Engineer: The site on this Streptomycetaceae anti-sigma factor antagonist mixes charged side chains, exposed backbone and small hydrophobic patches, so a binder has to cover the nonpolar surface without leaving polar groups unpaired.

The target sequence is: MRRKTVTGLRVTHRPGPDGSRVVEVTGEADLDTAPELARALREALGGRPAPRTLVVDCSRLGFCSSSGLNELIKARRAAIEAGIAFRLGAPSGQVVRLLEVTGTDGVFEVVEPRR

The starting antibody Fv is: VH: EVQLVESGGGLVQPGGSLRLSCAASGFTLSKAIMNWVRQAPGKGLEWVGEIGLGFVPPTTHYAESVKGRFTISRDDSKNSLYLQMNSLKTEDTAVYYCARQKLEKNPSYRSAHTFDPWGQGTTVTVSS VL: DIVMTQTPLSLSVTPGQPASISCKSSQSLLDSYGDTYLNWVLQKPGQSPQRLIYEVSNRASGVPDRFSGSGSGTDFTLKISRVEAEDVGVYYCMQMGDTVTFGQGTKLEIK

Computed backbone of the complex, before any changes:
């Protein structure tokens, strides 16, 4: 059984350039941490001011399971319904392979996160 | 069919107040960023403000010309958007539109923001 | 706020002839992610505004291919290759950054 790391999952968000909001995800997104990821993504979408673009910075996301991916897909749907662009930033090799294996590599726009 | 219908316009004196309504059908209004845009007689379009997602109070953002006088709100049970206009001035005379922010996709895998749909508008006249 | 300046403010065009509308922004509309948030909106007589072109050059659904948009940075152009009677109305350029601002509008009429 995979042990949850000491860092678990930390999700913070900050204003980005040009009306964007950057969600910084650190650690592992798995079955145990998916609820926290979901909560934080909902908060970011409803944040002040309302974002035009949500960027999920995956540069410190060391592992993402199908549970974590499902929360990203749900957040993307909610963003699109709201008129908010949804992008992944700097996904790791593991996250890229997960997207390819699941057939979702064409679903997400990928960018470099900006300050 | 997705549709927006504004109401509540009318004649009001300077310094007065008026509340506009925008009834949405075909989508859940609280799940979309909504905007108010106005058009003075014979003039162009001017953005008034937006209301974002969230609970209570929802996030709002206003043009400088109306900040402090206008308040955007919504009632989720009625699927309706509101514009409360206080301390009205003659320069607030306009047709007022509500509009849904929509994300367009294009062949280059890019996303772009638009307003679609727009409501039909409701007329506010501020004069003595 | 970003100021959007359209020229001309009025056009009178013979059917079948081309038309061109310029829009200049007071700041670059190119964002940090490489998107340019410049749209064109058409308001036909007696109607609400409707989307026409998004992100500089992409036609909205149902917009005829005689409409095209171009430009970058601060300078943008809307072209109609062959004006038809149904094209009458007021054309606005519009930016959707932190705030939303519109150009003054260009009224297109048929001679």
């Amino acid at each position: 059984m995979r042990r949850k790391t000491v860092t678990g999952l930390r999700v913070t968000h900050r204003p980005g350039p040009d009306g964007s909001r950057v969600v910084e995800v650190t650690g592992e997104a798995d079955l145990d941490t998916a609820p926290e990821l979901a909560r934080a993504l909902r908060e970011a979408l409803g944040g002040r001011p309302a974002p035009r673009t949500l960027v999920v910075d995956c540069s410190r996301l060391g592992f993402c399971s199908s549970s974590g991916l499902n929360e990203l897909i749900k957040a993307r749907r909610a963003a699109i319904e709201a008129g908010i662009a949804f992008r992944l930033g700097a996904p790791s090799g593991q996250v890229v392979r997960l997207l390819e294996v699941t057939g979702t590599d064409g679903v997400f726009e990928v960018v470099e996160p900006r300050r | 069919e997705v549709q927006l219908v504004e109401s509540g316009g009318g004649l009001v004196q300077p310094g007065g107040s008026l509340r506009l309504s925008c009834a949405a059908s075909g989508f859940t209004l609280s799940k979309a960023i909504m905007n108010w845009v106005r058009q003075a007689p014979g003039k162009g379009l001017e953005w008034v403000g937006e209301i974002g997602l969230g609970f209570v109070p929802p996030t709002t953002h206003y043009a400088e010309s109306v900040k402090g006088r206008f308040t955007i709100s919504r009632d989720d049970s009625k699927n309706s958007l509101y514009l409360q206009m206080n301390s009205l001035k003659t320069e607030d005379t306009a047709v007022y539109y509500c509009a849904r922010q929509k994300l367009e996709k294009n062949p280059s895998y890019r996303s772009a923001h638009t307003f679609d749909p727009w409501g039909q508008g409701t007329t506010v006249t501020v004069s003595s | 706020d970003i100021v959007m300046t359209q020229t001309p403010l009025s056009l009178s065009v013979t059917p079948g002839q081309p038309a061109s509308i310029s829009c200049k922004s007071s700041q670059s509309l190119l964002d940090s992610y490489g998107d340019t948030y410049l749209n064109w909106v058409l308001q036909k007589p007696g109607q609400s505004p409707q989307r026409l072109i998004y992100e500089v050059s992409n036609r909205a659904s149902g917009v005829p291919d005689r409409f095209s948009g171009s430009g970058s940075g601060t300078d943008f152009t809307l072209k109609i290759s062959r004006v038809e009677a149904e094209d009458v109305g007021v054309y606005y350029c519009m930016q959707m950054g932190d705030t939303v601002t519109f150009g003054q509008g260009t009224k297109l009429e048929i001679k």

Analyst: All structures and outcomes here come from structure prediction, with no binding measurements behind them. Numbering is sequential along each chain. Binder residues carry HC for the heavy chain or LC for the light chain, and residues without a prefix belong to the target. Each mutant is compared with the reference, the best design so far.

Engineer: Does LC G97E, in CDR-L3, impair binding to the target?

Analyst: Yes, predicted binding is severely impaired. The backbone of LC G97 hydrogen-bonds to R52 in a target loop, whereas the mutant cannot be placed reliably on the target. There may be no room for a side chain, or the loop may need a shape that glycine allows. The starting design remains the reference.

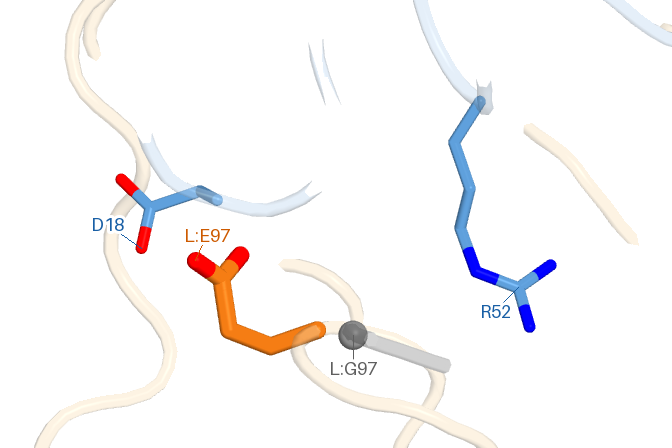
LC G97E is laid onto the reference pose near D18 and R52, with the old side chain gray, the new one orange and target residues blue. Here and below, any dashes link polar atoms that lie close in one sampled model; the text counts only contacts that most of the models share.

Engineer: If HC L53P in CDR-H2 and HC Y109G in CDR-H3 go in together, is the complex more or less stable?

Analyst: More stable, as modelled, and this mutant becomes the reference. HC L53 lies against L45 and A82, while proline keeps only A82. HC Y109 rests on G106, while glycine just grazes E109. Elsewhere, HC F55 gains contact with R42, and HC R110 approaches the similarly charged R87. The loops may settle better, but neither substitution can be credited alone.

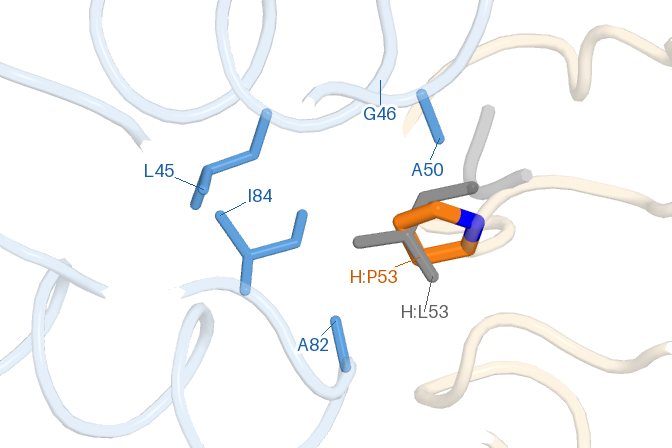
HC L53P is shown with target L45, G46, A50, A82 and I84.

Engineer: Is the LC Y37L mutant, in CDR-L1, a poorer binder than the reference?

Analyst: No, it is predicted to be an equivalent binder. Neither tyrosine nor leucine makes a consistent target contact in this background, which fits the lack of change. The substitution is not kept.

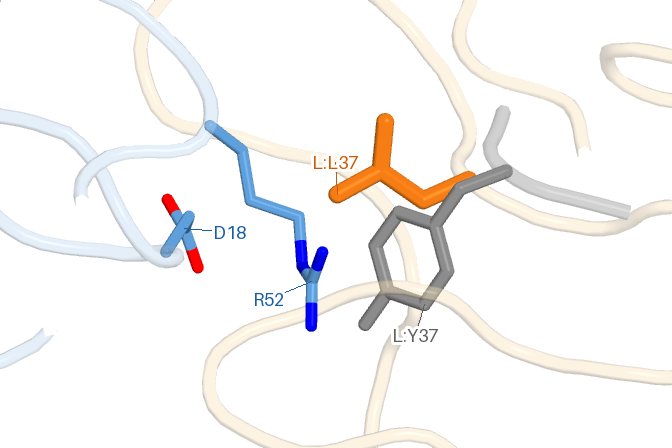
LC Y37L is shown with target D18 and R52.

Engineer: Does LC D98S, in CDR-L3, gain or lose affinity?

Analyst: It gains predicted affinity and becomes the reference. Aspartate hydrogen-bonds to the backbone of G19, while serine only brushes G19 and R52, so the contacts alone do not explain the gain. Removing a negative charge near D18 may help, as may the lower cost of stripping water from a neutral side chain.

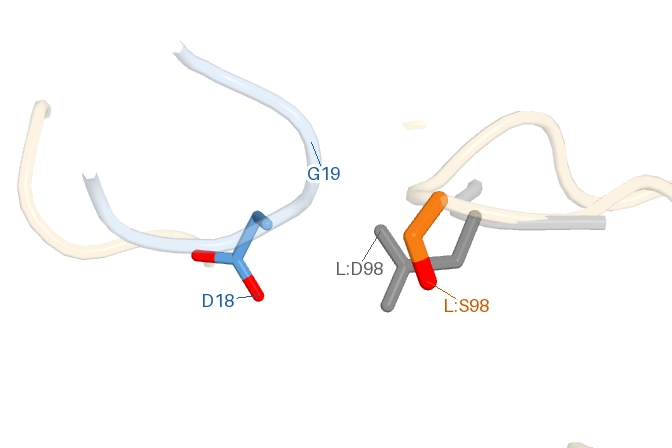
LC D98S is shown with target D18 and G19.

Engineer: How does HC K31D, in CDR-H1, alter the interaction?

Analyst: The computed interaction is greatly diminished. HC K31 lies against E81 on a target helix and forms a salt bridge with it, while its backbone bonds to that of A82. With aspartate, no dependable binding arrangement emerges. Swapping attraction for repulsion is the likely cause, and lysine stays.

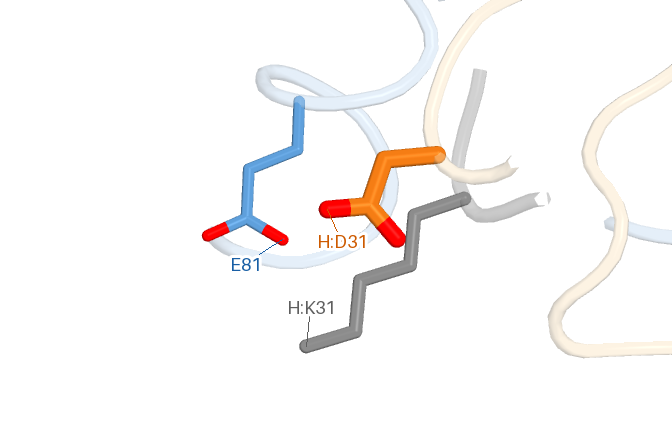
HC K31D is shown with target E81.

Engineer: Does HC H113P, in CDR-H3, impair binding?

Analyst: No, it greatly improves predicted binding and is carried forward. Histidine touches R52 and hydrogen-bonds to its backbone; proline keeps the packing without the bond. HC E50 now contacts A50 and bonds to its backbone, and HC T59 bonds to the backbone of G46. Meanwhile HC V56 loses its packing against G46, as does LC S32 against P17 and R114. Proline restricts backbone motion, so it may hold CDR-H3 in a shape that seats neighboring loops better.

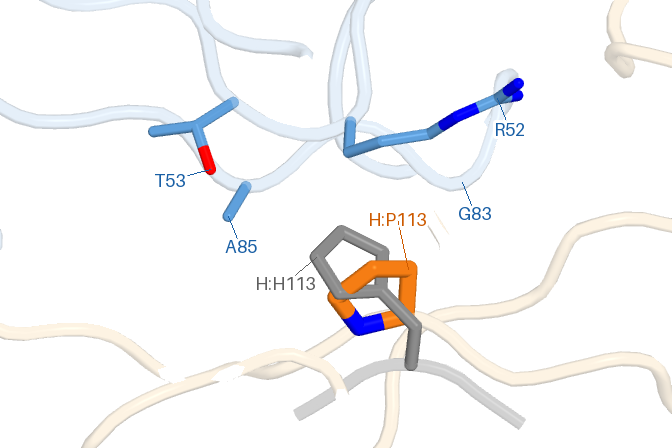
HC H113P is shown with target R52, T53, G83 and A85.

Engineer: With HC Q101M, also in CDR-H3, is the complex more or less stable?

Analyst: Much less stable in the prediction, so glutamine stays. Its amide hydrogen-bonds to R52 and to the backbone of P51 and G83. Methionine keeps only the packing against G83. The bonds from HC E50 to A50 and HC T59 to G46 also go, although LC S32 gains contacts with P17 and R114. A long nonpolar side chain probably keeps water from these polar groups while offering them no partner.

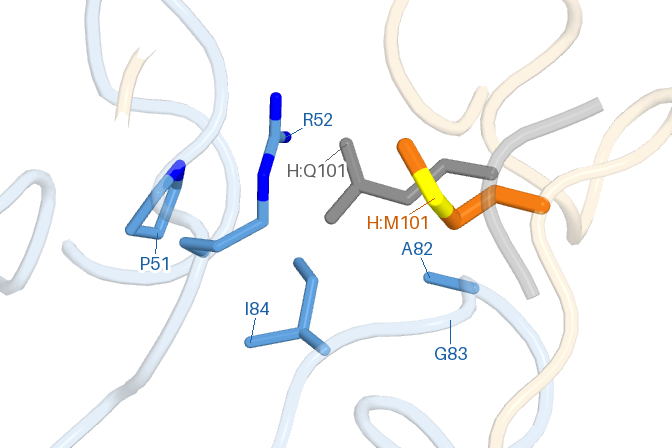
HC Q101M is shown with target P51, R52, A82, G83 and I84.

Engineer: Is LC M96H, in CDR-L3, a poorer binder than the reference?

Analyst: Yes, it is expected to be far poorer, and it is dropped. Methionine lies against R52; histidine does too, and adds a hydrogen bond. However, HC H61 loses contact with R48, and HC Q101 loses its bond to P51. The rigid, polar ring may disturb the fit around R52, costing more than the new bond returns.

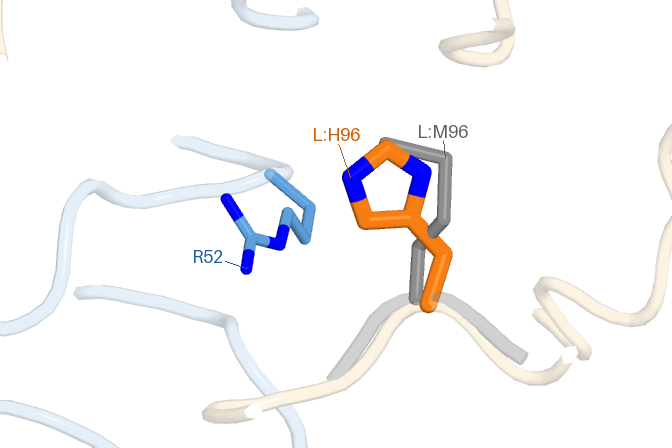
LC M96H is shown with target R52.

Engineer: Does pairing HC K31R with LC Y37N gain or lose affinity?

Analyst: Neither; predicted affinity is conserved, and the reference stands. Arginine preserves lysine's packing and salt bridge with E81, along with the backbone bond to A82. In the current reference, LC Y37 touches R52 and hydrogen-bonds to T53 and R87, whereas asparagine scarcely reaches R52 and T53. Both substitutions may be tolerated, though opposing effects could also cancel.

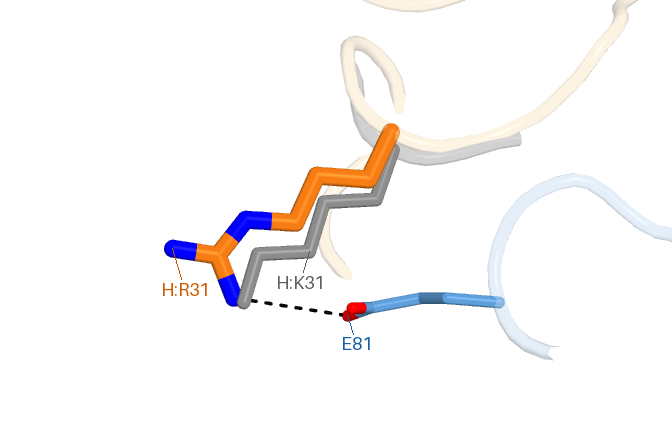
HC K31R is shown with target E81.

Engineer: What does LC Y33W, in CDR-L1, do to the interaction?

Analyst: It leaves the modelled interaction essentially unaltered. Tyrosine covers V55, V111, E112 and P113, and tryptophan covers the same residues while also reaching V22. Either aromatic ring seems adequate for this largely nonpolar patch, so the extra reach brings no clear benefit. Tyrosine stays.

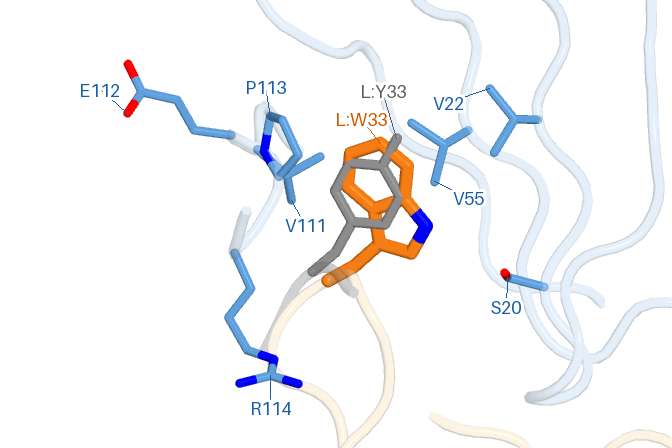
LC Y33W is shown with target residues including V22, V55, V111, E112 and P113.

Engineer: Do HC I33V, in CDR-H1, and HC Q101S together impair binding?

Analyst: No; predicted binding is left intact, and the reference is unchanged. Valine retains isoleucine's contacts with A50 and I84 and the backbone bond to A82. Serine gives up glutamine's hydrogen bonds and only skims A82 and G83, while HC P113 loses contact with R52. Those bonds are therefore dispensable, at least alongside valine. Unlike methionine, a small polar residue may leave room for water to satisfy the target.

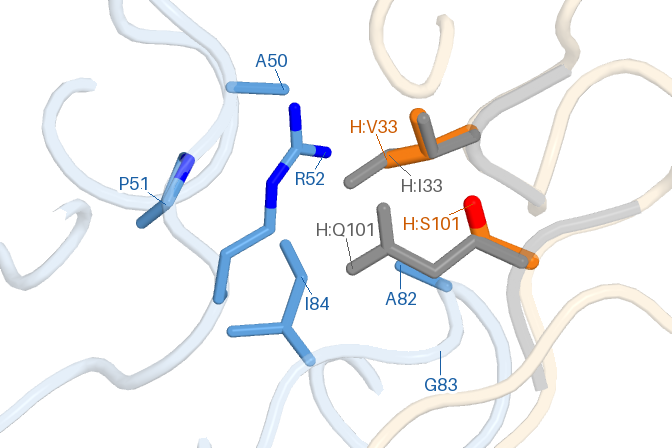
HC I33V and HC Q101S are shown with target A50, P51, R52, A82, G83 and I84.

Engineer: If LC Y37F goes in, is the complex more or less stable?

Analyst: About equally stable, as computed, and it is not adopted. Phenylalanine still rests against R52 but lacks the hydroxyl that bonds to T53 and R87. The contact between HC P113 and R52 also goes. The hydroxyl's bonds seem to add little, perhaps because they merely replace bonds to water.

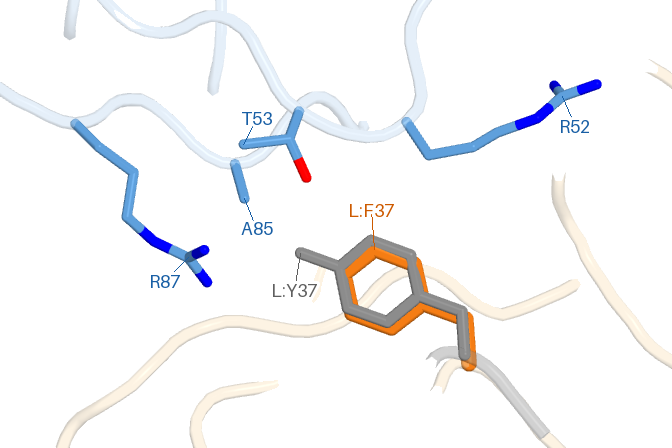
LC Y37F is shown with target R52, T53, A85 and R87.

Engineer: Is the mutant with HC A32K, in CDR-H1, and LC M96D a poorer binder?

Analyst: Yes, a much poorer one by prediction, so neither is kept. Alanine hardly meets E81 and A82, while lysine presses against E81 and bonds to its backbone. LC D96 replaces methionine's packing against R52 with a bond from its own backbone. LC Y33 gains a bond to D57, but HC K31 loses its bond to A82, HC Q101 its bond to P51, and HC E50 its packing against A50. Crowding at the helix and lost cover for R52 are both plausible causes, and this pair cannot separate them.

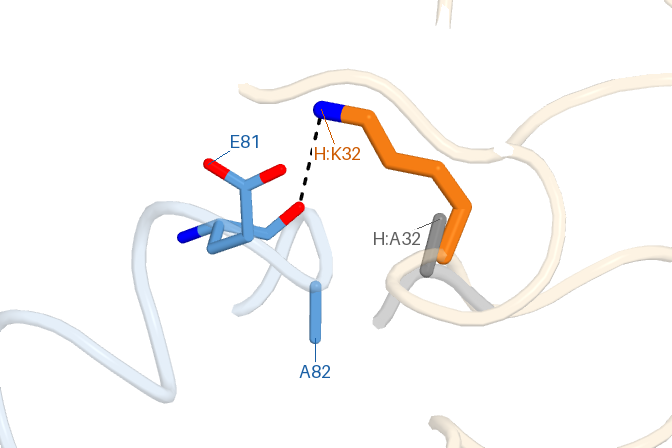
HC A32K is shown with target E81 and A82.

Engineer: Does HC K31D gain or lose affinity in the current reference, which carries HC H113P?

Analyst: It loses a great deal of predicted affinity, and lysine again stays. The salt bridge and packing with E81 disappear, as does the backbone bond to A82, leaving aspartate close to the negative charge of E81. HC H61 also loses contact with R48. This supports repulsion as the explanation in both backgrounds.

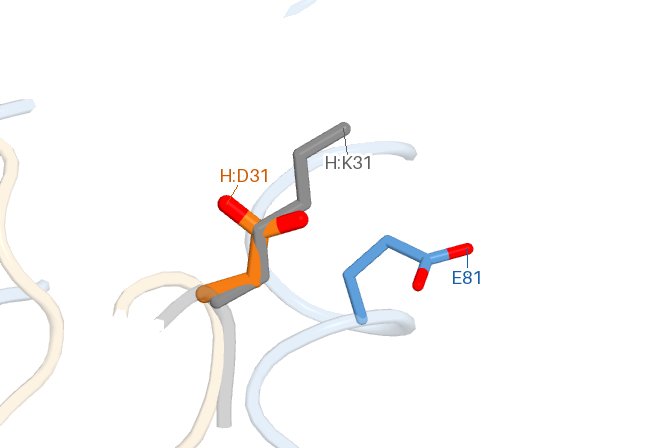
HC K31D is shown beside target E81.

Engineer: How does HC A32M alter the interaction?

Analyst: The predicted interaction is diminished, so alanine stays. Methionine makes fuller contact with E81 and A82 than alanine does, but HC K31 loses its backbone bond to A82 and HC F55 loses contact with L45. That backbone bond also goes in the mutant containing HC A32K, suggesting that a long side chain here pushes the loop out of place.

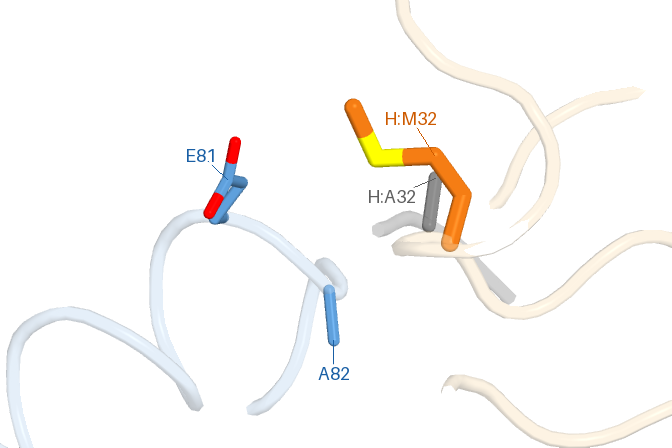
HC A32M is shown with target E81 and A82.

Engineer: Does HC Q101D impair binding?

Analyst: Yes, modelled binding is strongly impaired, and the reference stands. Aspartate forms a salt bridge with R52 but loses glutamine's bonds to the backbone of P51 and G83. HC E50 loses its own salt bridge with R52 and its contacts with A50. LC S32 and LC Y33 gain contact with P17, and the latter bonds to S20, without making up the loss. The new charge may compete with HC E50 for R52, which neutral glutamine or serine would be less likely to do.

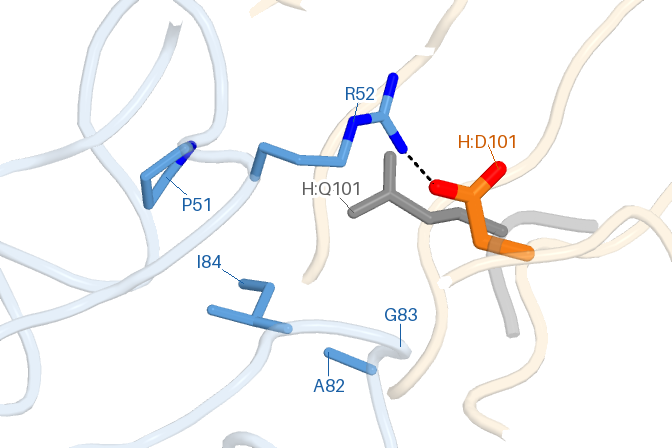
HC Q101D is shown with target P51, R52, A82, G83 and I84.

Engineer: Which design comes out best overall?

Analyst: The one carrying HC L53P, HC Y109G, HC H113P and LC D98S. It is predicted to bind far better than the start, with a confidently modelled interface.

Its sequence is: VH: EVQLVESGGGLVQPGGSLRLSCAASGFTLSKAIMNWVRQAPGKGLEWVGEIGPGFVPPTTHYAESVKGRFTISRDDSKNSLYLQMNSLKTEDTAVYYCARQKLEKNPSGRSAPTFDPWGQGTTVTVSS VL: DIVMTQTPLSLSVTPGQPASISCKSSQSLLDSYGDTYLNWVLQKPGQSPQRLIYEVSNRASGVPDRFSGSGSGTDFTLKISRVEAEDVGVYYCMQMGSTVTFGQGTKLEIK

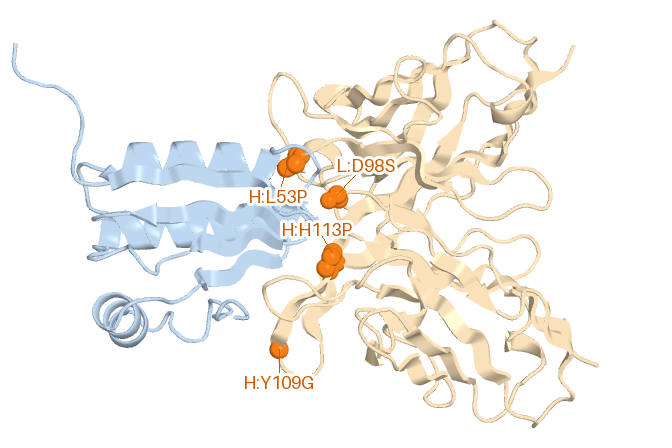
The whole complex is shown with the target pale blue, the binder pale orange and side chains that differ from the start as orange spheres.

Engineer: What does this target want from a binder?

Analyst: The predictions favor a close fit around R52: a salt bridge from HC E50, flexible nonpolar packing from LC M96, glycine at LC 97 and proline at HC 113. At HC 101 they favor a neutral polar residue, either glutamine or, alongside HC I33V, serine. At the helix bearing E81 and A82, they favor a positive charge at HC 31 and a small residue at HC 32, with a branched hydrophobic residue at HC 33. They also prefer serine to aspartate at LC 98, and favor HC P53 with HC G109 as a pair.

Tyrosine or tryptophan serves at LC 33, and LC 37 appears tolerant. HC L103 against I80 and I84, and the salt bridge from LC D35 to R87, also form part of the modelled interface, though no mutant tests them.

The predictions disfavor acids at HC 31, HC 101 and LC 97, methionine at HC 101, histidine at LC 96 and bulk at HC 32. Several of these add a local contact while established ones disappear, so each substitution is best judged across the whole interface.